# Mutating a nanobody against Glo

Target, Glo: MRLLPLLLLFSTSAFASTDCEKAESMLSPSVHLVVQALRLHKQNADHKTIAQWRVNTFNPEIEKIITANELSPKELMSPDLSLTREVYNDVMMRSKIYVGHVYSYSKGTINEDAVEEQRKAINAVVQKFKSICVSQ

Starting nanobody, numbered sequentially: QVQLVETGGGLVQAGGSLRLSCATSGFLSIDKIVGWYRQAPGKERELVASILFYKSAIYADSVKGRFTISRDNAKNTISLEMNSLKPDDTAVYYCNIFELSDGWVDNWGQGTQVTVSS

This is the structural model for those sequences.
């Protein structure tokens, strides 16, 4: 009888696996967009090139990801979707902030440290996903 | 720097199949983003297929259902199976590894030509 709570903890491993699948469905496409911004940044793309890419590609694609993965009120409160919520709220919003910082850097209004701060924040969520979900 | 060498390109008739392989000089782990890109003459390089982490593959709409990306981490190999090839698939195909760890390093192969004749 004392072991029934421990069996529920083993069931939470199954929930983490479901959480991992949902989180990956958002994280993978958002990271692919962030990689495009990083490549533009490393190429020293001018602000017009970045703005064009942002309008024509990033904005419509990130909104598709957000819309397709909107959480219901039940999902927002679920203890079993902790990583999914983190990816939905943080990585999706941080992706927009990162792209904005890449643009601002290209205009000379912020420095490399500000861009790197946002990249590191996104990478922290990516590393958290790896730590929880990439067991093999 | 990780080196990437693509093989398997060539000339093929429309409706045919090719299998591209990419050998990597570095250890290929599941946490590396691996992919295939292509560049047709006068066009920008575009994503064809990519795998990030687990097993989630992303495909360009134009290749869905016809192309399959795979990775063999034990052999340090990334593959692209291309079926039902069309003339519009004619391009130089590039293997890519993006390292998520320290610095987010982007590694590219030199490319292999795929030409699909009608």
């Amino acid at each position: 009888m004392r072991l029934l709570p421990l069996l529920l903890l083993f069931s939470t491993s199954a929930f983490a696996s479901t959480d991992c699948e949902k989180a990956e469905s958002m994280l993978s496409p958002s990271v692919h967009l962030v990689v495009q911004a990083l490549r533009l940044h490393k190429q020293n793309a001018d602000h017009k090139t970045i703005a064009q890419w942002r309008v024509n590609t990033f904005n419509p694609e990130i909104e598709k990801i957000i819309t397709a993965n909107e959480l219901s009120p039940k999902e927002l409160m679920s203890p079993d979707l902790s990583l999914t919520r983190e990816v939905y709220n943080d990585v999706m919003m941080r992706s927009k902030i990162y792209v904005g910082h890449v643009y601002s850097y290209s205009k000379g209004t912020i420095n490399e440290d500000a861009v790197e701060e946002q990249r590191k924040a996104i990478n922290a969520v990516v590393q958290k996903f790896k730590s929880i979900c990439v067991s093999q | 720097q990780v080196q990437l060498v693509e093989t398997g390109g060539g000339l093929v008739q429309a409706g045919g199949s090719l299998r591209l392989s990419c050998a990597t000089s570095g250890f290929l782990s599941i946490d590396k983003i691996v992919g295939w890109y292509r560049q047709a003459p006068g066009k920008e390089r575009e994503l064809v297929a990519s795998i990030l982490f687990y097993k989630s593959a992303i495909y360009a709409d134009s290749v869905k259902g016809r192309f399959t990306i795979s990775r063999d981490n034990a052999k340090n190999t990334i593959s692209l199976e291309m079926n039902s090839l069309k003339p519009d698939d004619t391009a130089v195909y590039y293997c890519n590894i993006f390292e998520l760890s320290d610095g987010w390093v982007d590694n590219w192969g030199q490319g292999t030509q795929v030409t699909v004749s009608s």

All structures and outcomes below were predicted by computation, and none was tested experimentally.

## Step 1: Asp31→Ser/Ile33→Pro/Tyr54→His

In the binder's CDR1, Asp31 formed a salt bridge with Glo's Lys130 and Ile33 rested against Glo's Val31; in CDR2, Tyr54 grazed Glo's Glu24. The variant's predicted grip loosened greatly, and no reliable complex emerged. Proline restricts the backbone and may have distorted CDR1, though its effect was not isolated.

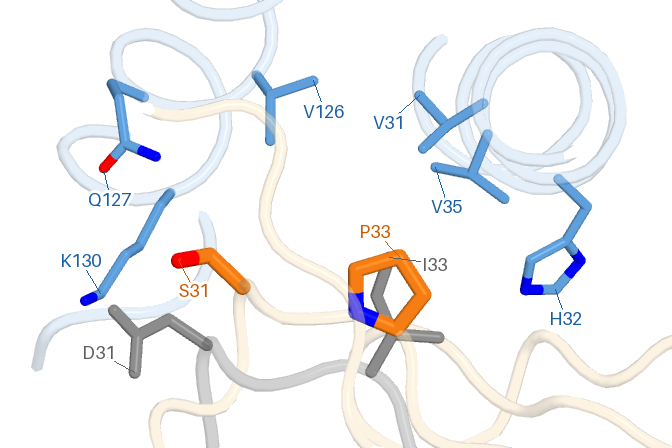
Asp31→Ser/Ile33→Pro near Glo's Val31 and Lys130, with old side chains gray, new ones orange and target residues blue. These views use one predicted model apiece and draw its polar contacts as dashes; the text counts only contacts that most of the models share.

## Step 2: Asp31→Tyr/Ser101→Gln

Asp31 paired with Glo's Lys130, while CDR3's Ser101 had no lasting contact. This variant was predicted to bind worse. Tyr31 lay against the lysine without pairing charges, Gln101 brushed Glo's Asn123, and binder Ser50 lost its hydrogen bond to Glo's His32. The larger side chains may have shifted the fit.

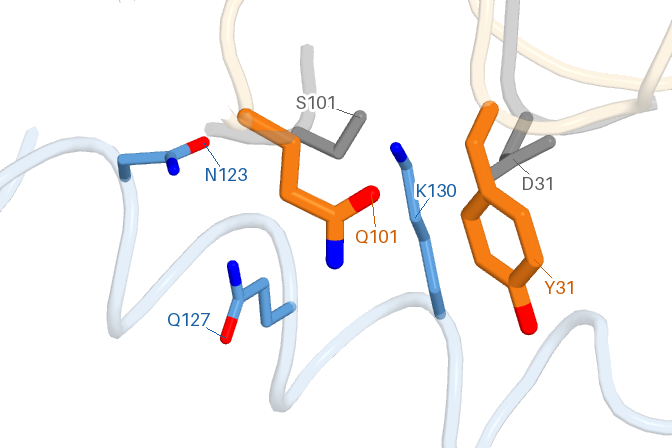
Asp31→Tyr/Ser101→Gln beside Glo's Asn123, Gln127 and Lys130.

## Step 3: Tyr54→Thr/Leu100→Asn/Asp106→Thr

Tyr54 skimmed Glo's Glu24. In CDR3, Leu100 lightly touched Glo's Val31, Asn123 and Val126, and Asp106 formed a salt bridge with Glo's Arg39. These mutations strongly disfavored modelled binding, leaving no dependable placement. Removing the charge partner and putting a polar amide near valines could both have hurt.

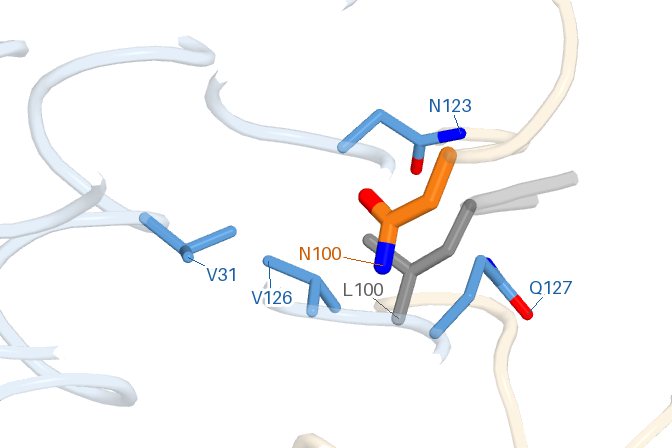
Leu100→Asn near Glo's Val31, Asn123 and Val126.

## Step 4: Tyr54→His/Asp106→Gln

Tyr54 was only just within reach of Glo's Glu24, whereas Asp106 paired with Glo's Arg39. Adding these mutations was expected to weaken binding. His54 grazed Glo's Glu24 and Val134, and Gln106 still met Arg39, but without a salt bridge. The missing negative charge seemed the likelier cost.

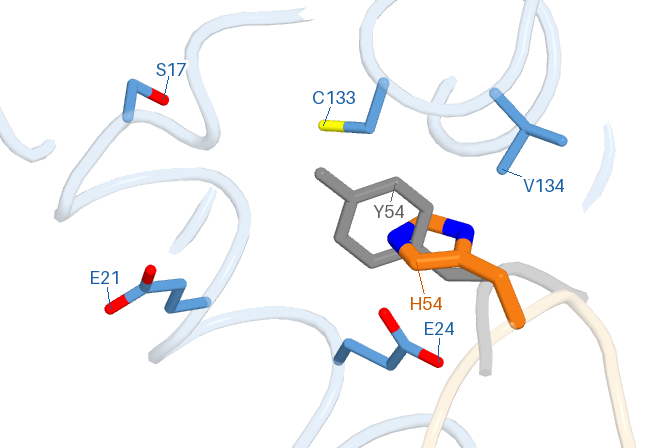
Tyr54→His near Glo's Glu24 and Val134.

## Step 5: Phe53→Tyr/Asp106→Pro

CDR2's Phe53 nestled against Glo's Leu27, Val126 and Phe129, and Asp106 held Glo's Arg39. Predicted recognition was far poorer than in the baseline, with no trustworthy complex. Tyrosine's hydroxyl may suit that hydrophobic patch badly, while proline removed the charge and constrained CDR3.

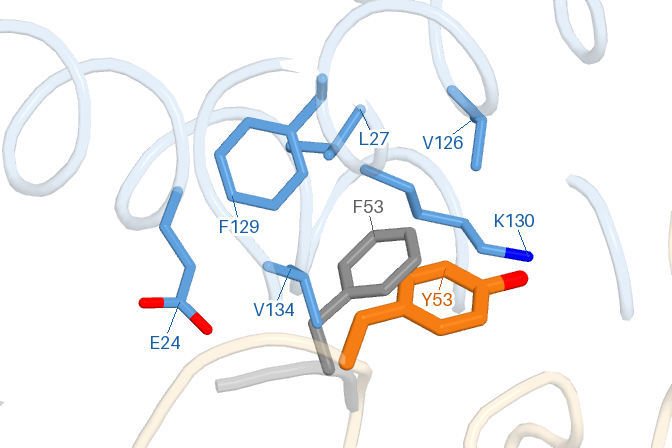
Phe53→Tyr among Glo's Leu27, Val126 and Phe129.

## Step 6: Phe53→Tyr/Phe98→Tyr/Trp104→Phe

Phe53 occupied the same patch. In CDR3, Phe98 covered Glo's Val35 and Leu38, and Trp104 also leaned on that leucine. The computed grip loosened sharply, and the binder could not be placed with confidence. Even conservative aromatic swaps may have disrupted packing; Phe53→Tyr, shared with step 5, was a suspect.

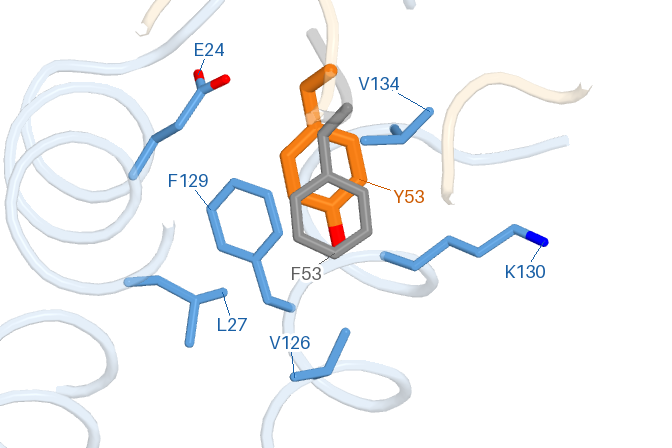
Phe53→Tyr with Glo's Leu27, Val126, Phe129 and Lys130.

## Step 7: Leu28→Ile/Ile30→Ser

In CDR1, Leu28 had no steady contact and Ile30 lay against Glo's Val134. The variant was predicted to bind better and became the baseline. Ile28 stayed off the target, and Ser30 still met Val134. In CDR3, Leu100 and Asp102 gained backbone hydrogen bonds to Glo's Gln127 and Arg119, respectively. The local contacts explained little, so the benefit may have come indirectly, through loop positioning.

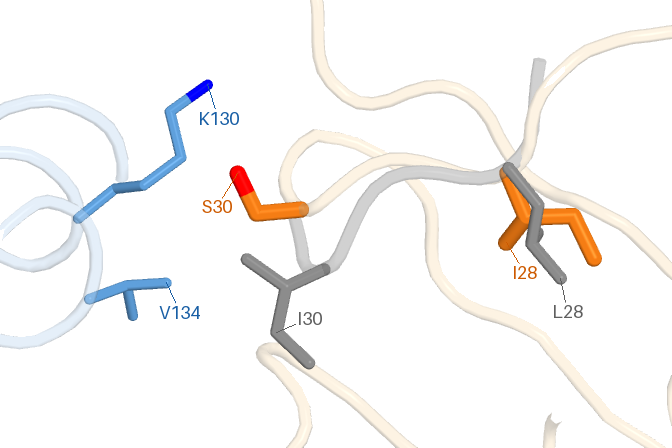
Leu28→Ile/Ile30→Ser with Glo's Lys130 and Val134.

## Step 8: Asp31→Ser/Gly103→Lys

In the new baseline, Asp31 only brushed Glo's Lys130, and CDR3's Gly103 skimmed Glo's Lys42 and Arg119. The mutations had a roughly neutral influence on predicted binding and were not kept. Ser31 settled against Lys130, Lys103 grazed Arg119, and binder Ser101 gained a backbone hydrogen bond to Glo's Asn123. Position 31 apparently needed no charge here.

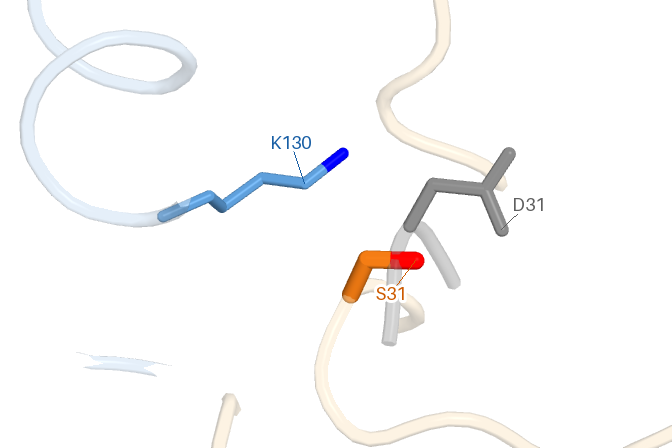
Asp31→Ser beside Glo's Lys130.

## Step 9: Asp31→Ser/Tyr54→Arg/Ala57→Arg

Asp31 grazed Glo's Lys130, Tyr54 rested on Glo's Val134, and CDR2's Ala57 had no stable contact. Adding these mutations was expected to make binding much tighter, and all were carried forward.

Ser31 lay against Lys130, while Arg57 stayed off the target. Arg54 kept the Val134 contact and added a salt bridge and a backbone hydrogen bond to Glo's Glu24, which binder Lys55 also engaged through a backbone hydrogen bond. Binder Ser50 let go of Glo's His32 as framework Leu47 moved against it. Arginine plausibly suited position 54 because its long chain can cover a valine while its tip reaches an acid, but the credit could not be divided.

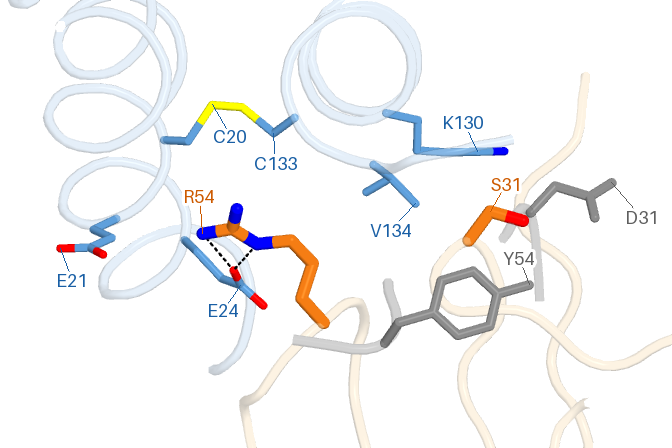
Asp31→Ser/Tyr54→Arg near Glo's Glu24, Lys130 and Val134.

## Step 10: Phe98→Ser/Leu100→Gln

Phe98 covered Glo's Val35 and Leu38. Leu100 sat against Glo's Val31 and Val126, with backbone hydrogen bonds to Glo's Gln127 and Lys130. Modelled recognition was far poorer than in the baseline. Ser98 hydrogen-bonded to Glo's Arg39, Gln100 kept only the Gln127 bond, and binder Trp104 shifted away from Glo's Val34 and Ile122. Polar contacts probably could not replace the lost hydrophobic cover.

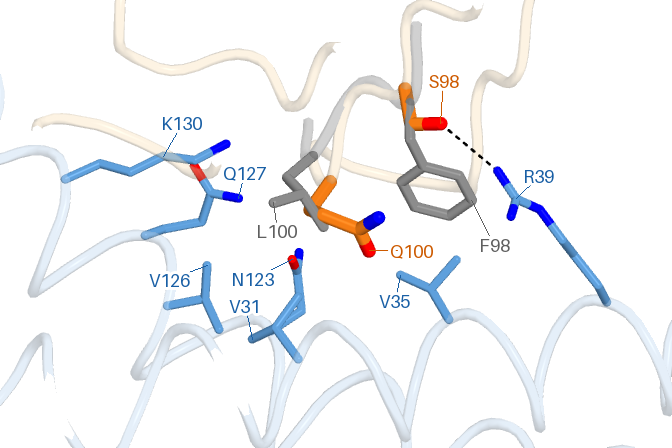
Phe98→Ser/Leu100→Gln facing Glo's Val31, Val35, Arg39 and Val126.

## Step 11: Ile58→Leu/Asn96→Tyr/Ser101→Tyr

CDR2's Ile58 leaned on Glo's His32, CDR3's Asn96 hydrogen-bonded to Glo's Arg39, and Ser101 made a backbone hydrogen bond to Glo's Asn123. The predicted grip loosened greatly. Leu58 and Tyr101 preserved their contacts, but Tyr96 lost Arg39 and merely brushed Glo's Val35. Binder Leu100 and Trp104 also lost contacts, suggesting that the added bulk displaced CDR3.

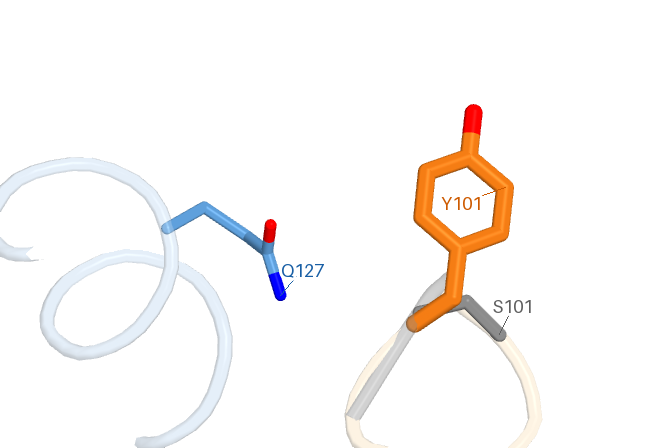
Ser101→Tyr beside Glo's Gln127.

## Step 12: Ser101→Ile/Asp106→Arg

Ser101 made its backbone bond to Glo's Asn123, and Asp106 paired with Glo's Arg39. The variant was predicted to bind far worse, with no credible complex. Arginine facing arginine would turn attraction into repulsion, although the branched isoleucine might also have interfered.

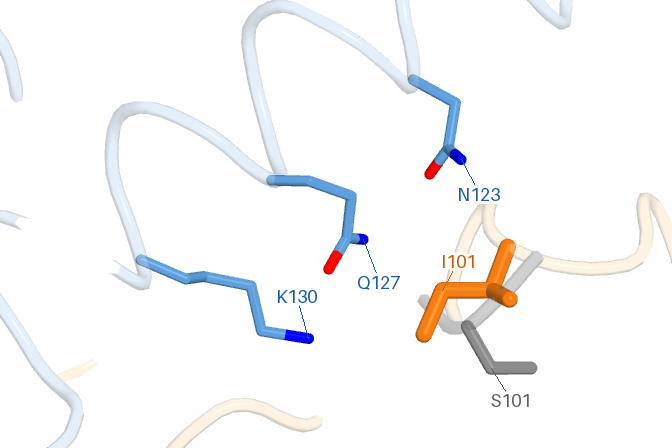
Ser101→Ile near Glo's Asn123, Gln127 and Lys130.

## Step 13: Arg54→Tyr/Gly103→Glu

Arg54 engaged Glo's Glu24 and Val134, while Gly103 skimmed Glo's Arg119. These mutations disfavored computed binding. Tyr54 kept only Val134, Glu103 found no steady partner, and binder Phe53 slipped off Glo's Ser28 and Val126. This supported a role for Arg54, though the glutamate could have contributed to the decline.

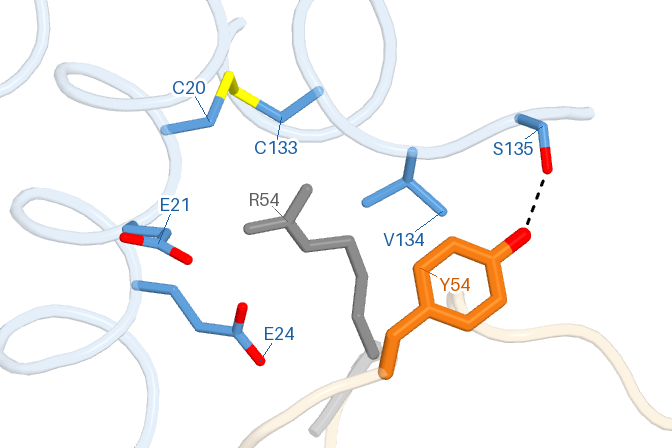
Arg54→Tyr near Glo's Glu24 and Val134.

## Step 14: Ser31→Asp/Leu52→Asp

Ser31 lay against Glo's Lys130, and CDR2's Leu52 against Glo's Ser28 and His32. Adding these mutations was expected to make little difference to binding, and the baseline stood. Asp31 still met Lys130, and Asp52 added hydrogen bonds to Ser28 and His32, while binder Arg54 lost its bonds to Glo's Glu24. Gains and losses may have cancelled, so that salt bridge did not appear indispensable.

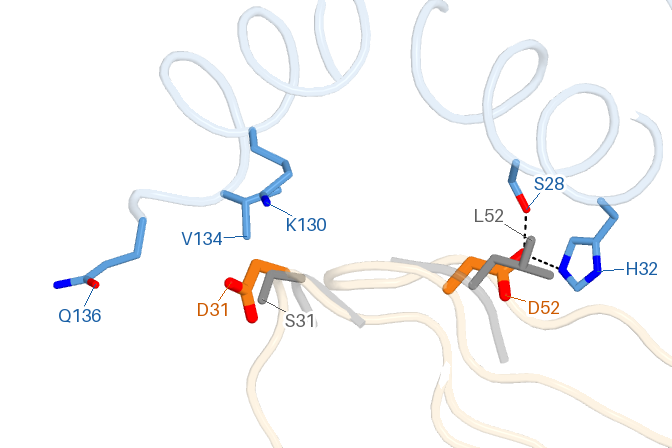
Ser31→Asp/Leu52→Asp near Glo's Ser28, His32 and Lys130.

## Step 15: Ser56→Gly/Phe98→Tyr

CDR2's Ser56 hydrogen-bonded to Glo's Ser28, and Phe98 covered Glo's Val35 and Leu38. Predicted recognition was poorer than in the baseline. Gly56 lost the bond and only grazed Glo's Glu24 and Ser28, while Tyr98 kept Val35 but traded Leu38 for Glo's Arg39. Either the missing serine hydroxyl or the shifted ring could have been responsible.

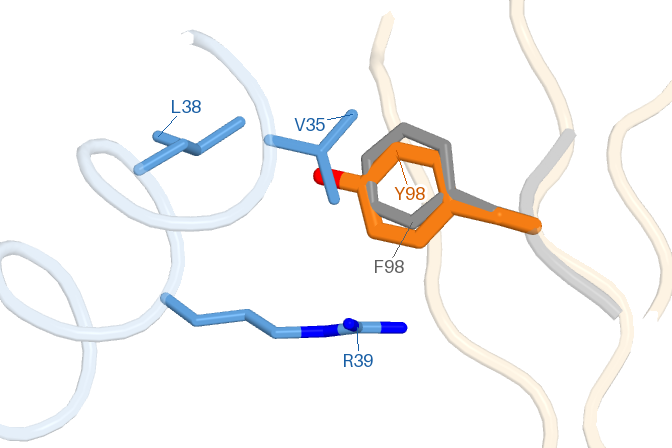
Phe98→Tyr beside Glo's Val35, Leu38 and Arg39.

## The resulting design

The best design came from step 9 and carried Leu28→Ile/Ile30→Ser/Asp31→Ser/Tyr54→Arg/Ala57→Arg. It was predicted to bind far better than the start, with a confidently modelled interface.

Final sequence: QVQLVETGGGLVQAGGSLRLSCATSGFISSSKIVGWYRQAPGKERELVASILFRKSRIYADSVKGRFTISRDNAKNTISLEMNSLKPDDTAVYYCNIFELSDGWVDNWGQGTQVTVSS

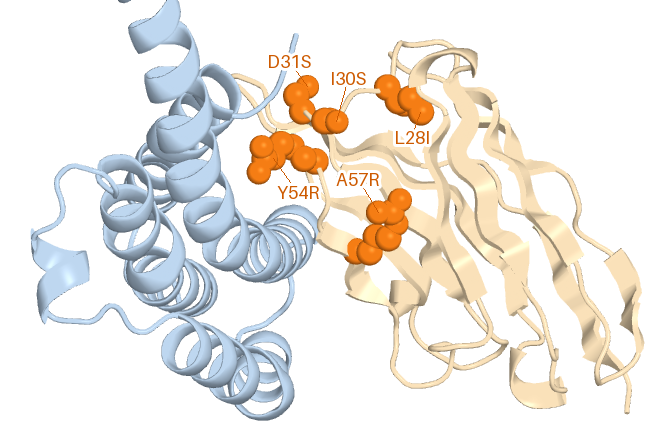
The final complex, with Glo pale blue, the binder pale orange and side chains that differ from the start as orange spheres.

## What Glo wants from a binder

The predictions favored hydrophobic side chains on Glo's helices: binder Phe53 against Leu27, Val126 and Phe129; Phe98 against Val35 and Leu38; Leu100 against Val31 and Val126; and Trp104 against Val34, Leu38 and Ile122. Backbone hydrogen bonds from binder positions 100 to 102 accompanied this packing.

They also favored complementary polar groups. Binder Asp106, Asn96 and Tyr37 surrounded Glo's Arg39, and every variant replacing Asp106 fared worse. In CDR2, Arg54 and Lys55 paired with Glo's Glu24 and Glu21, respectively, and Ser56 bonded to Glo's Ser28. Binder position 31 accepted serine or aspartate, and position 52 appeared to tolerate aspartate.

The models argued against losing the acid at binder position 106, adding polarity at 53, 98 or 100, adding bulk at 96 or 101, and placing proline at 33 or 106. Because mutations always came in groups, each of these preferences remains an inference.